Antibody Fv variants against a leucine-rich repeat protein from Solanaceae

The target was a leucine-rich repeat-containing N-terminal plant-type domain-containing protein from Solanaceae.

Target sequence: MFFGILRLWVLLHLANGSLGCWEGERIALLKLKDSFNYPNGTALSSWGDKEEKDCCKWEKVSCSESTKRVTKLFLNRTRPLELRRIVDFSLETSLFLPFEELQELRLDSNGITGFNGVQKLNKLKMLDLSFNQLTEILSLSGLESLKI

Starting Fv, numbered sequentially along each chain: VH: EVKLHQSGAELVNPGASVKISCKAPGYSLTVHAMEWVKQRPGHGLEWIGEILPVIGKTNYNEKFKDKATFTADTSSNTAYMQLSSLTSDDSAVYYCAKNNFLYWGQGTTVTVSS VL: DIELTQSPSSMYASLGERVTITCKASQDVDDYVNWFQQKPGKSPKTLIYHADNLADGVPSRFSGSGSGQDYSLIISSLEFEDMGIYYCLQLQRTSLTFGGGTKLELK

Predicted starting complex, target first:
Amino acid sequence: MFFGILRLWVLLHLANGSLGCWEGERIALLKLKDSFNYPNGTALSSWGDKEEKDCCKWEKVSCSESTKRVTKLFLNRTRPLELRRIVDFSLETSLFLPFEELQELRLDSNGITGFNGVQKLNKLKMLDLSFNQLTEILSLSGLESLKI
Amino acid sequence: EVKLHQSGAELVNPGASVKISCKAPGYSLTVHAMEWVKQRPGHGLEWIGEILPVIGKTNYNEKFKDKATFTADTSSNTAYMQLSSLTSDDSAVYYCAKNNFLYWGQGTTVTVSS
Amino acid sequence: DIELTQSPSSMYASLGERVTITCKASQDVDDYVNWFQQKPGKSPKTLIYHADNLADGVPSRFSGSGSGQDYSLIISSLEFEDMGIYYCLQLQRTSLTFGGGTKLELK
């Protein structure tokens, strides 16, 4: 009984950010890191460091102090330069779905050639897509600022 | 520190082909793109193109698209540039470079005889 | 293709002088400009990357500046060893271009 309750309490705190950032968002950040680095990039090397498991303390990540949810991602100029030139990059919009509180997303200067999937980021207020290689612009409602 | 080692000078006949190697000891060939650059005597630097060895994808300067061919052998940690149908205009020093030109090879002189 | 115009094509300068070399791009290159030094008989050496970052082992008298279409390489106090030819390069996707070079000679 007691050990079962303690285990549930730990899992709930992980889900609610009691150990820093939310585990589901930490996993989502690592998937973003893999996507930006395809096939062999080394960007965001500090993400997933064994010595800093609180993803709210990772570079380029900003979280709400009250919820510990990710609210801003500063992924501008993040994808390795040679990959931007050589490897087409269609960004999977589903990669951002776990960030339910995301308000600001900077994606400028990454060599993005398009987006795959249809995802709504309902709380997103600012999106910067400037200096990419987009040929069409997705229709995004609810934004207070959009740069292309 | 990181040094790119290129194959030695080449003296070749017009119309022949030459294959220049660039070895990256102590630095995995798959980590970054390999760049190729031409410099004729008394001229500036010209970008020929690049290869991303991990997937073999290439990007050529349009001027050199029918002249140069890039390959890579990741098992030997070596990139190659083949120049075909050589003319006197191909007589130059050719450089490899890596990591957005942070590391340069020593150059390979190609001389096309008459 | 993005055209880079380097100025001047050659110059003379005295030891201790401040030297400025410019590189003008035909369109905005988003600060993806590198600067190189080439001494006679040697490979190019990278001095500055991404407009204003000093490469490892390069003396602090070298600096880069600029944005958009206009970029500069600055040598704050010229030394004898700085003689050579200087090149800029823009690193846009599918459009890599070197400037024509600037030959720097000591008086």
């Amino acid at each position: 009984m007691f050990f079962g309750i303690l285990r549930l309490w730990v899992l709930l705190h992980l889900a609610n950010g009691s150990l820093g950032c939310w585990e589901g968002e930490r996993i989502a950040l690592l998937k973003l890191k893999d996507s930006f680095n395809y096939p062999n990039g080394t960007a965001l090397s500090s993400w997933g460091d064994k010595e800093e498991k609180d993803c709210c303390k990772w570079e380029k990540v900003s979280c709400s102090e009250s919820t510990k949810r990710v609210t801003k991602l500063f992924l501008n100029r993040t994808r390795p330069l040679e990959l931007r030139r050589i490897v087409d990059f269609s960004l999977e919009t589903s990669l951002f779905l776990p960030f339910e509180e995301l308000q600001e997303l900077r994606l400028d200067s990454n060599g993005i050639t398009g987006f795959n999937g249809v995802q709504k980021l309902n709380k997103l207020k600012m999106l910067d897509l400037s200096f990419n290689q987009l040929t069409e612009i997705l229709s995004l409602s609810g934004l207070e600022s959009l740069k292309i | 520190e990181v040094k790119l080692h290129q194959s030695g000078a080449e003296l070749v006949n017009p119309g022949a082909s030459v294959k220049i190697s660039c070895k990256a000891p102590g630095y995995s060939l798959t980590v970054h793109a390999m760049e190729w650059v031409k410099q004729r005597p008394g001229h500036g630097l010209e970008w020929i193109g690049e290869i991303l060895p991990v997937i073999g994808k290439t990007n050529y300067n349009e001027k050199f698209k029918d002249k140069a061919t890039f390959t890579a052998d990741t098992s030997s940690n070596t990139a190659y540039m083949q120049l075909s149908s050589l003319t006197s205009d191909d007589s130059a020093v050719y450089y490899c470079a890596k990591n957005n030109f942070l590391y340069w090879g020593q150059g390979t002189t190609v001389t096309v005889s008459s | 293709d993005i055209e880079l115009t380097q100025s001047p094509s050659s110059m003379y300068a005295s030891l201790g002088e401040r030297v400025t070399i410019t590189c003008k791009a035909s369109q905005d290159v988003d600060d993806y400009v590198n600067w190189f030094q080439q001494k006679p008989g040697k490979s190019p050496k990278t001095l500055i990357y991404h407009a204003d970052n000093l490469a490892d082992g390069v003396p602090s008298r070298f600096s880069g500046s600029g944005s958009g279409q206009d970029y500069s390489l600055i040598i704050s106090s010229l030394e004898f060893e700085d003689m050579g030819i200087y090149y800029c390069l823009q690193l846009q996707r599918t459009s890599l271009t070197f400037g024509g070079g600037t030959k720097l000679e000591l008086k």

All structures and binding outcomes here were predicted by computer rather than measured.

1. Light Y32E replaced a CDR-L1 tyrosine that lay against target L81 and R84 and hydrogen-bonded to R84. Versus the running best, then the starting design, the variant was predicted to bind far better. The glutamate kept the L81 contact and formed a salt bridge with R84, so a charged partner probably suited the arginine better than a neutral one. The mutation was carried forward.

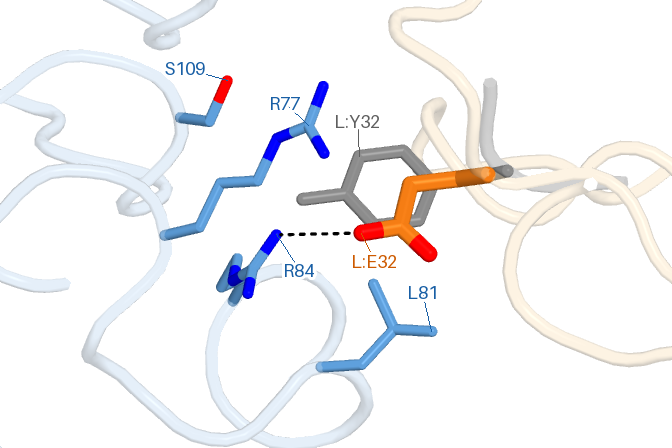
Light Y32E near target R77, L81, R84 and S109, with the old side chain gray, the new one orange and target residues blue. Each close-up shows one of several predicted models, with close polar atoms joined by dashes; only those that persist from model to model count as bonds in the text.

2. Light H50W changed a CDR-L2 histidine that hydrogen-bonded to target R77. Predicted binding went down. Tryptophan rested against R77 without the hydrogen bond, which suggested that a larger ring was a poor exchange for a small polar one beside this arginine. The histidine stayed.

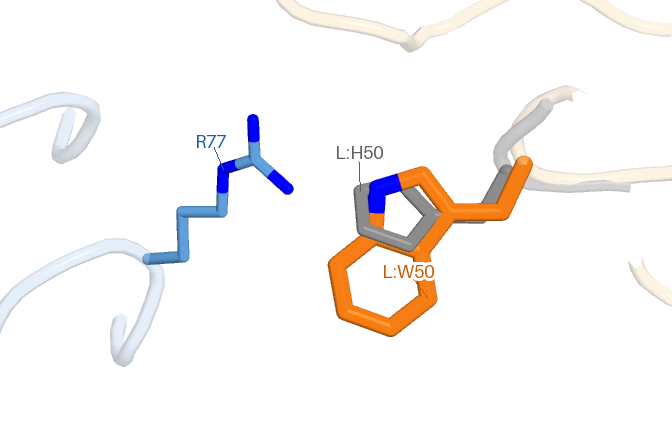
Light H50W with target R77.

3. Light L96T altered a CDR-L3 leucine that packed against target R85. With the mutation in place, the model rated the running best the better binder of the two. Threonine hydrogen-bonded to R85, and contacts appeared elsewhere: heavy N59 with the R85 backbone, light Q92 with target F131, and light T94 with target Q133. These apparently did not make up for the leucine's nonpolar fit against the arginine, and the variant was dropped.

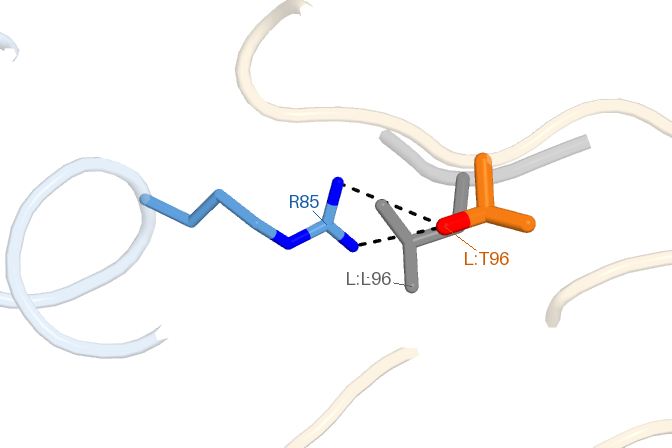
Light L96T with target R85.

4. Heavy N100P replaced a CDR-H3 asparagine that, in the running best, lay against target L81. The variant was predicted to be a far worse binder than the running best. Proline still touched L81, and heavy N99 and light Q92 gained contacts, but heavy L52 lost target P39 and L83, and light E32 lost L81. Proline restricts the backbone and has no amide hydrogen to donate, so it may have reshaped the loop and disturbed the fit of both chains. It was rejected.

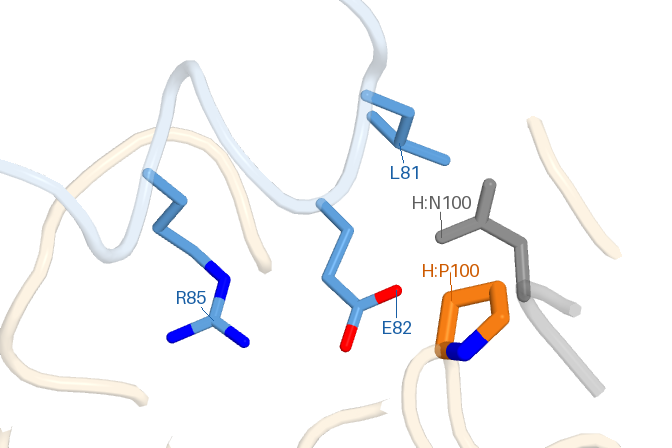
Heavy N100P with target L81, E82 and R85.

5. Heavy V31E changed a CDR-H1 valine whose backbone hydrogen-bonded to target N40. Computed binding rose relative to the running best. The glutamate only grazed N40 and gained no new partner, so the contacts did not explain the improvement. The mutation joined light Y32E in the running best.

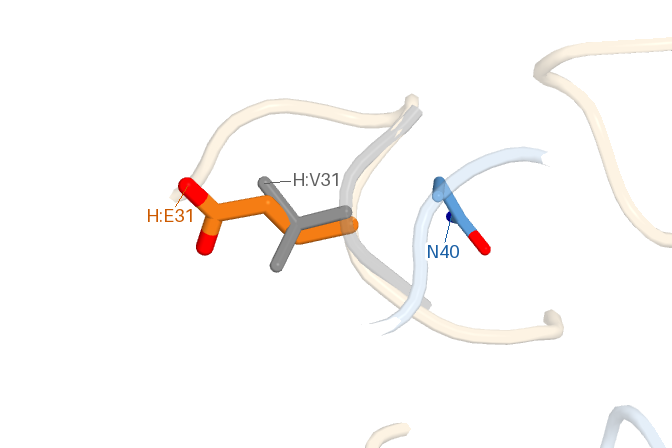
Heavy V31E with target N40.

6. Light L91Q replaced a CDR-L3 leucine in contact with target L81. Against the running best, the variant was predicted to bind about equally well. Glutamine kept that contact and added a hydrogen bond to target R85, while heavy N100 lost its packing on L81. The gain and the loss may have cancelled, and the leucine was retained.

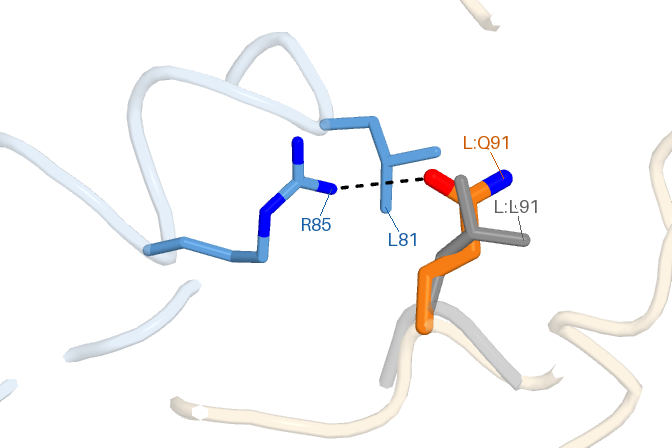
Light L91Q with target L81 and R85.

7. Light N53K altered a CDR-L2 asparagine that made no lasting contact with the target. The prediction for binding was essentially flat. Lysine found no steady partner either, so the added charge probably lay too far from the interface to matter. The running best was unchanged.

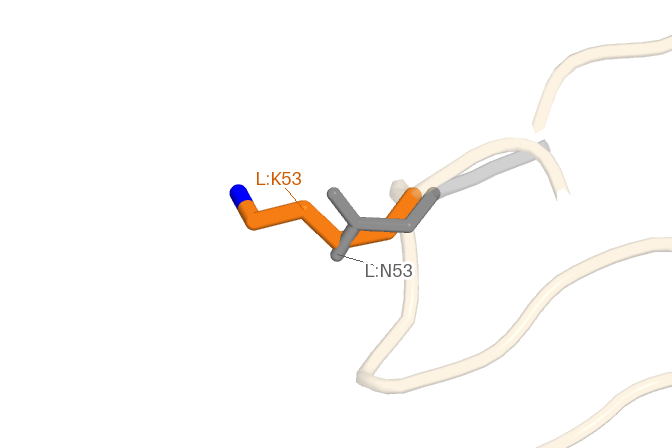
Light N53K, with no target residue close enough to be drawn.

8. Light D28W replaced a CDR-L1 aspartate that lay against target F131. With this mutation, the running best was roughly matched in predicted binding. Tryptophan also packed against F131, while light D30 left that ring and packed against target R77, and the backbone of light L91 hydrogen-bonded to target R85. The larger side chain seemed to redistribute contacts without a net benefit, and it was not kept.

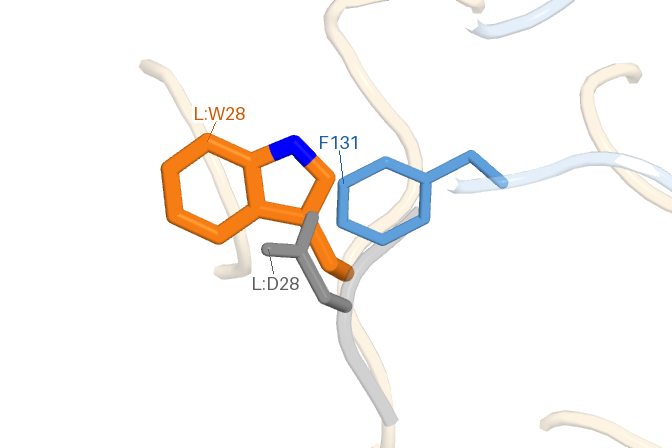
Light D28W with target F131.

9. Light Q92F changed a CDR-L3 glutamine that only brushed target R84, S109 and F131. The variant was modelled as a better binder than the running best. Phenylalanine packed against F131, and this meeting of aromatic rings probably buried nonpolar surface that the glutamine had left underused. The mutation was carried forward with light Y32E and heavy V31E.

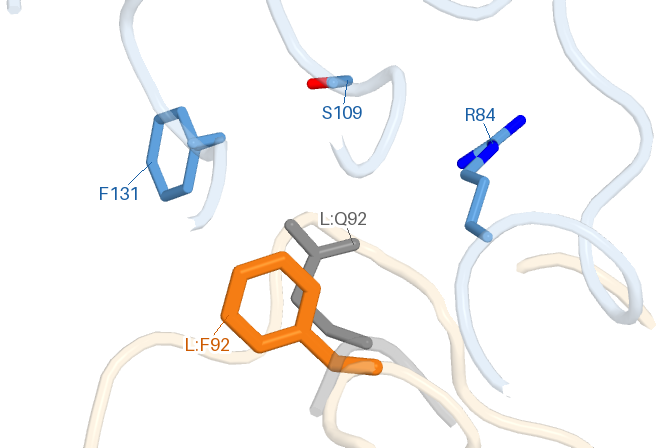
Light Q92F with target R84, S109 and F131.

10. Light L96Y returned to the leucine that packed against target R85. Predicted binding fell far below that of the running best. Tyrosine both packed against R85 and hydrogen-bonded to it, but heavy E35 and E50 lost their salt bridges to that arginine, alongside smaller shifts elsewhere. The bulky ring likely displaced R85 from its acidic partners. Together with the threonine result, this suggested that leucine's size and nonpolar shape counted for more here than a hydrogen bond. The leucine stayed.

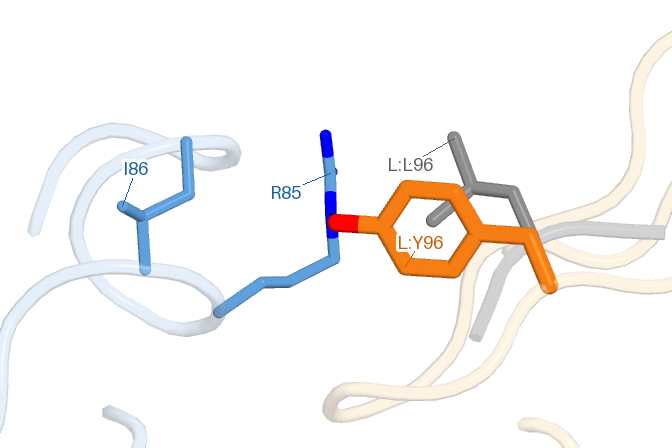
Light L96Y with target R85 and I86.

11. Light E32Y restored the starting residue in place of a glutamate that by then formed salt bridges with target R77 and R84 and touched L81. Compared with the running best, the variant was expected to bind worse. Tyrosine again lay against L81 and R84 and hydrogen-bonded to R84, but the salt bridges were gone. The reversal supported the inference that negative charge mattered here even after the later mutations, and the glutamate was kept.

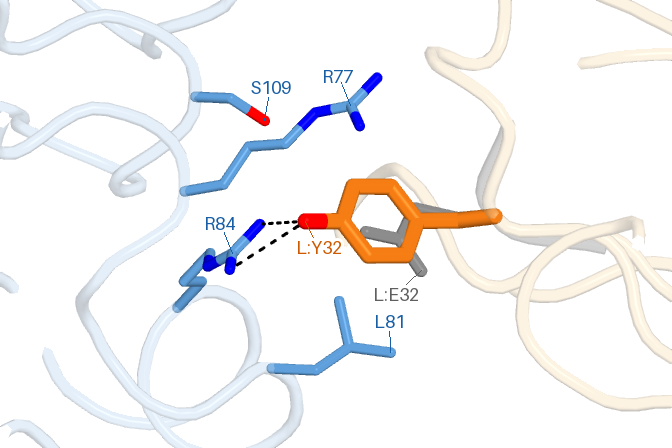
Light E32Y with target R77, L81, R84 and S109.

12. Heavy N100L replaced the CDR-H3 asparagine, which at this stage touched target L81 and hydrogen-bonded to E82 and R85. The model's call was that binding went down. Leucine preserved the L81 contact but could not form the hydrogen bonds, while heavy A33 and light H50 traded packing for hydrogen bonds to target E82 and R77, respectively. Neither leucine nor proline offered a side-chain amide, which probably suited the charged surroundings better. The asparagine remained.

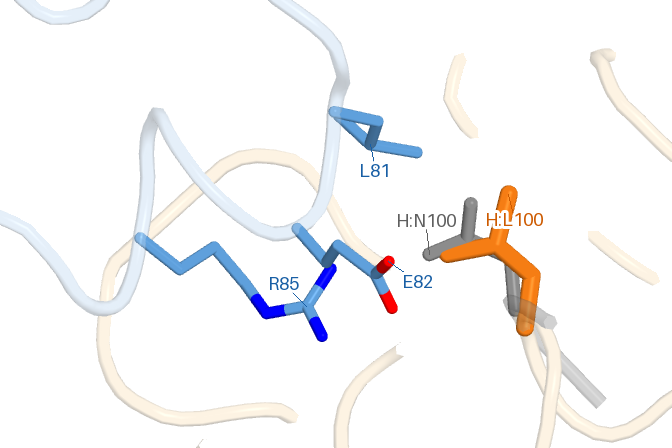
Heavy N100L with target L81, E82 and R85.

13. Heavy H32K changed a CDR-H1 histidine that lay against target E82 and hydrogen-bonded to it. With the mutation in place, predicted binding was about level with the running best. Lysine formed a salt bridge with E82 but gave up the ring's packing, and the two ways of engaging the carboxylate appeared to be worth much the same. The variant was not adopted.

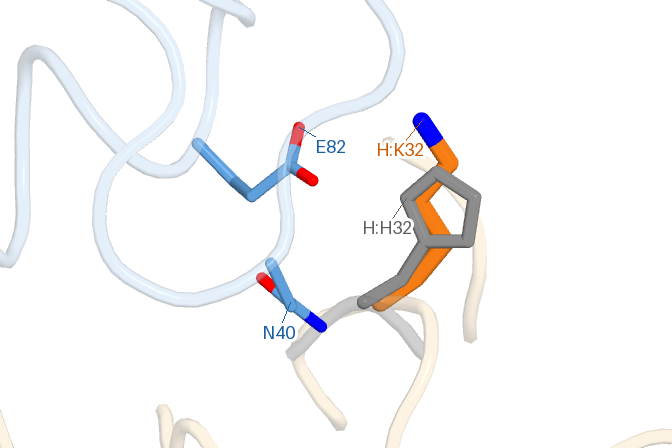
Heavy H32K with target N40 and E82.

14. Heavy E50Q neutralized a CDR-H2 glutamate that formed a salt bridge with target R85 and touched I86. The variant was predicted to be about as good a binder as the running best. Glutamine kept the I86 contact without the salt bridge. Elsewhere, heavy H32 lost its hydrogen bond to target E82 and heavy L52 lost target L83, while heavy E31 and light R93 gained contacts. This charge seemed dispensable, perhaps because heavy E35 still paired with R85. The running best stood.

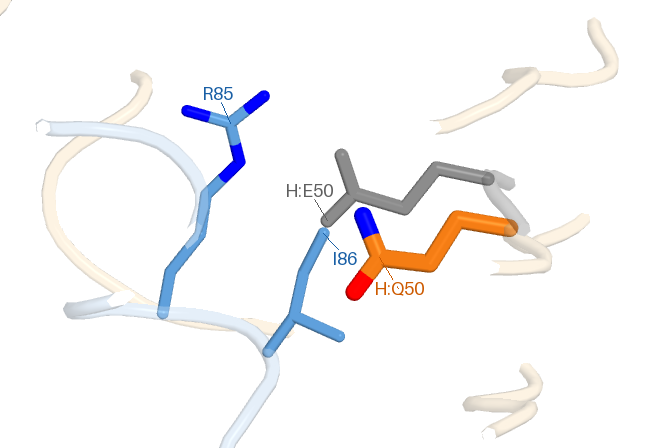
Heavy E50Q with target R85 and I86.

15. Heavy A33S added a hydroxyl to a CDR-H1 alanine that packed against target E82. Computed binding was roughly unchanged from the running best. Serine sat against E82 in the same way and gained no hydrogen bond, so either small residue seemed to fit. The alanine was retained.

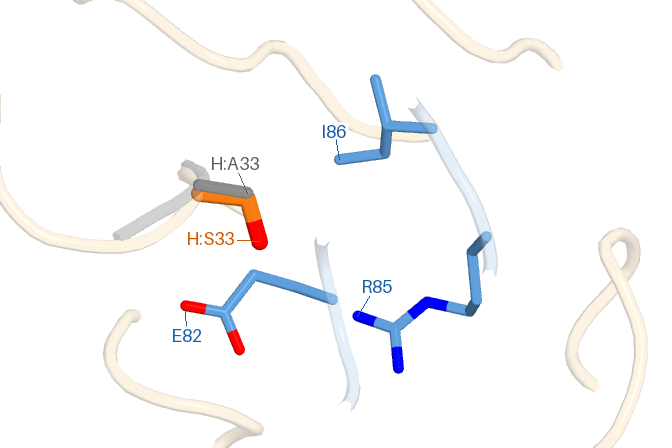
Heavy A33S with target E82, R85 and I86.

The best design overall carried heavy V31E and light Y32E/Q92F. It was predicted to bind far better than the starting design, and its interface was modelled with confidence.

Final sequence: VH: EVKLHQSGAELVNPGASVKISCKAPGYSLTEHAMEWVKQRPGHGLEWIGEILPVIGKTNYNEKFKDKATFTADTSSNTAYMQLSSLTSDDSAVYYCAKNNFLYWGQGTTVTVSS VL: DIELTQSPSSMYASLGERVTITCKASQDVDDEVNWFQQKPGKSPKTLIYHADNLADGVPSRFSGSGSGQDYSLIISSLEFEDMGIYYCLQLFRTSLTFGGGTKLELK

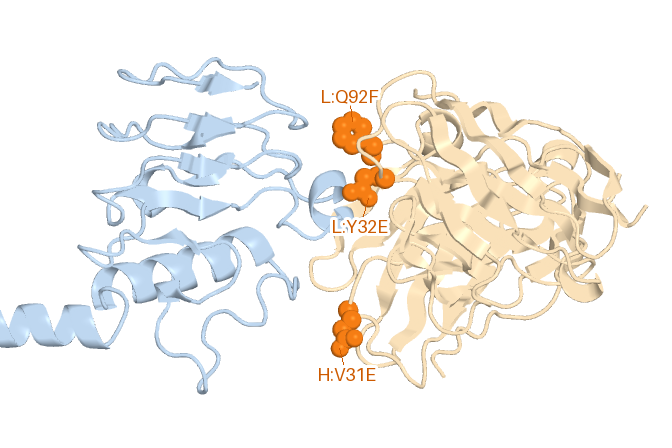
The whole final complex, with the target pale blue, the binder pale orange and the side chains that differ from the start as orange spheres.

The predictions favored a binder that met the target's L81–I86 helix and nearby loops with well-placed charge and close packing. They favored an acidic side chain at light 32, facing target R77 and R84, and an aromatic ring at light 92 against target F131. Around target R85, they favored leucine at light 96 and an asparagine at heavy 100 that could also reach target E82. Histidine was preferred to tryptophan at light 50, and glutamate to valine at heavy 31, the latter for no evident structural reason.

Other modelled contacts went untested: heavy E35 paired with target R85, light D30 engaged target R77 and S109, and heavy L52, V54, I55 and K57 covered the surface formed by target P39, N40, L83 and I86. The substitutions tried at light 28, 53 and 91 and heavy 32, 33 and 50 made little predicted difference.

The predictions argued most strongly against proline at heavy 100 and a bulky ring at light 96, which appeared to pull R85 from its salt bridges. They also disfavored giving up the charge at light 32, the amide at heavy 100, or the packing at light 96 in return for a hydrogen bond.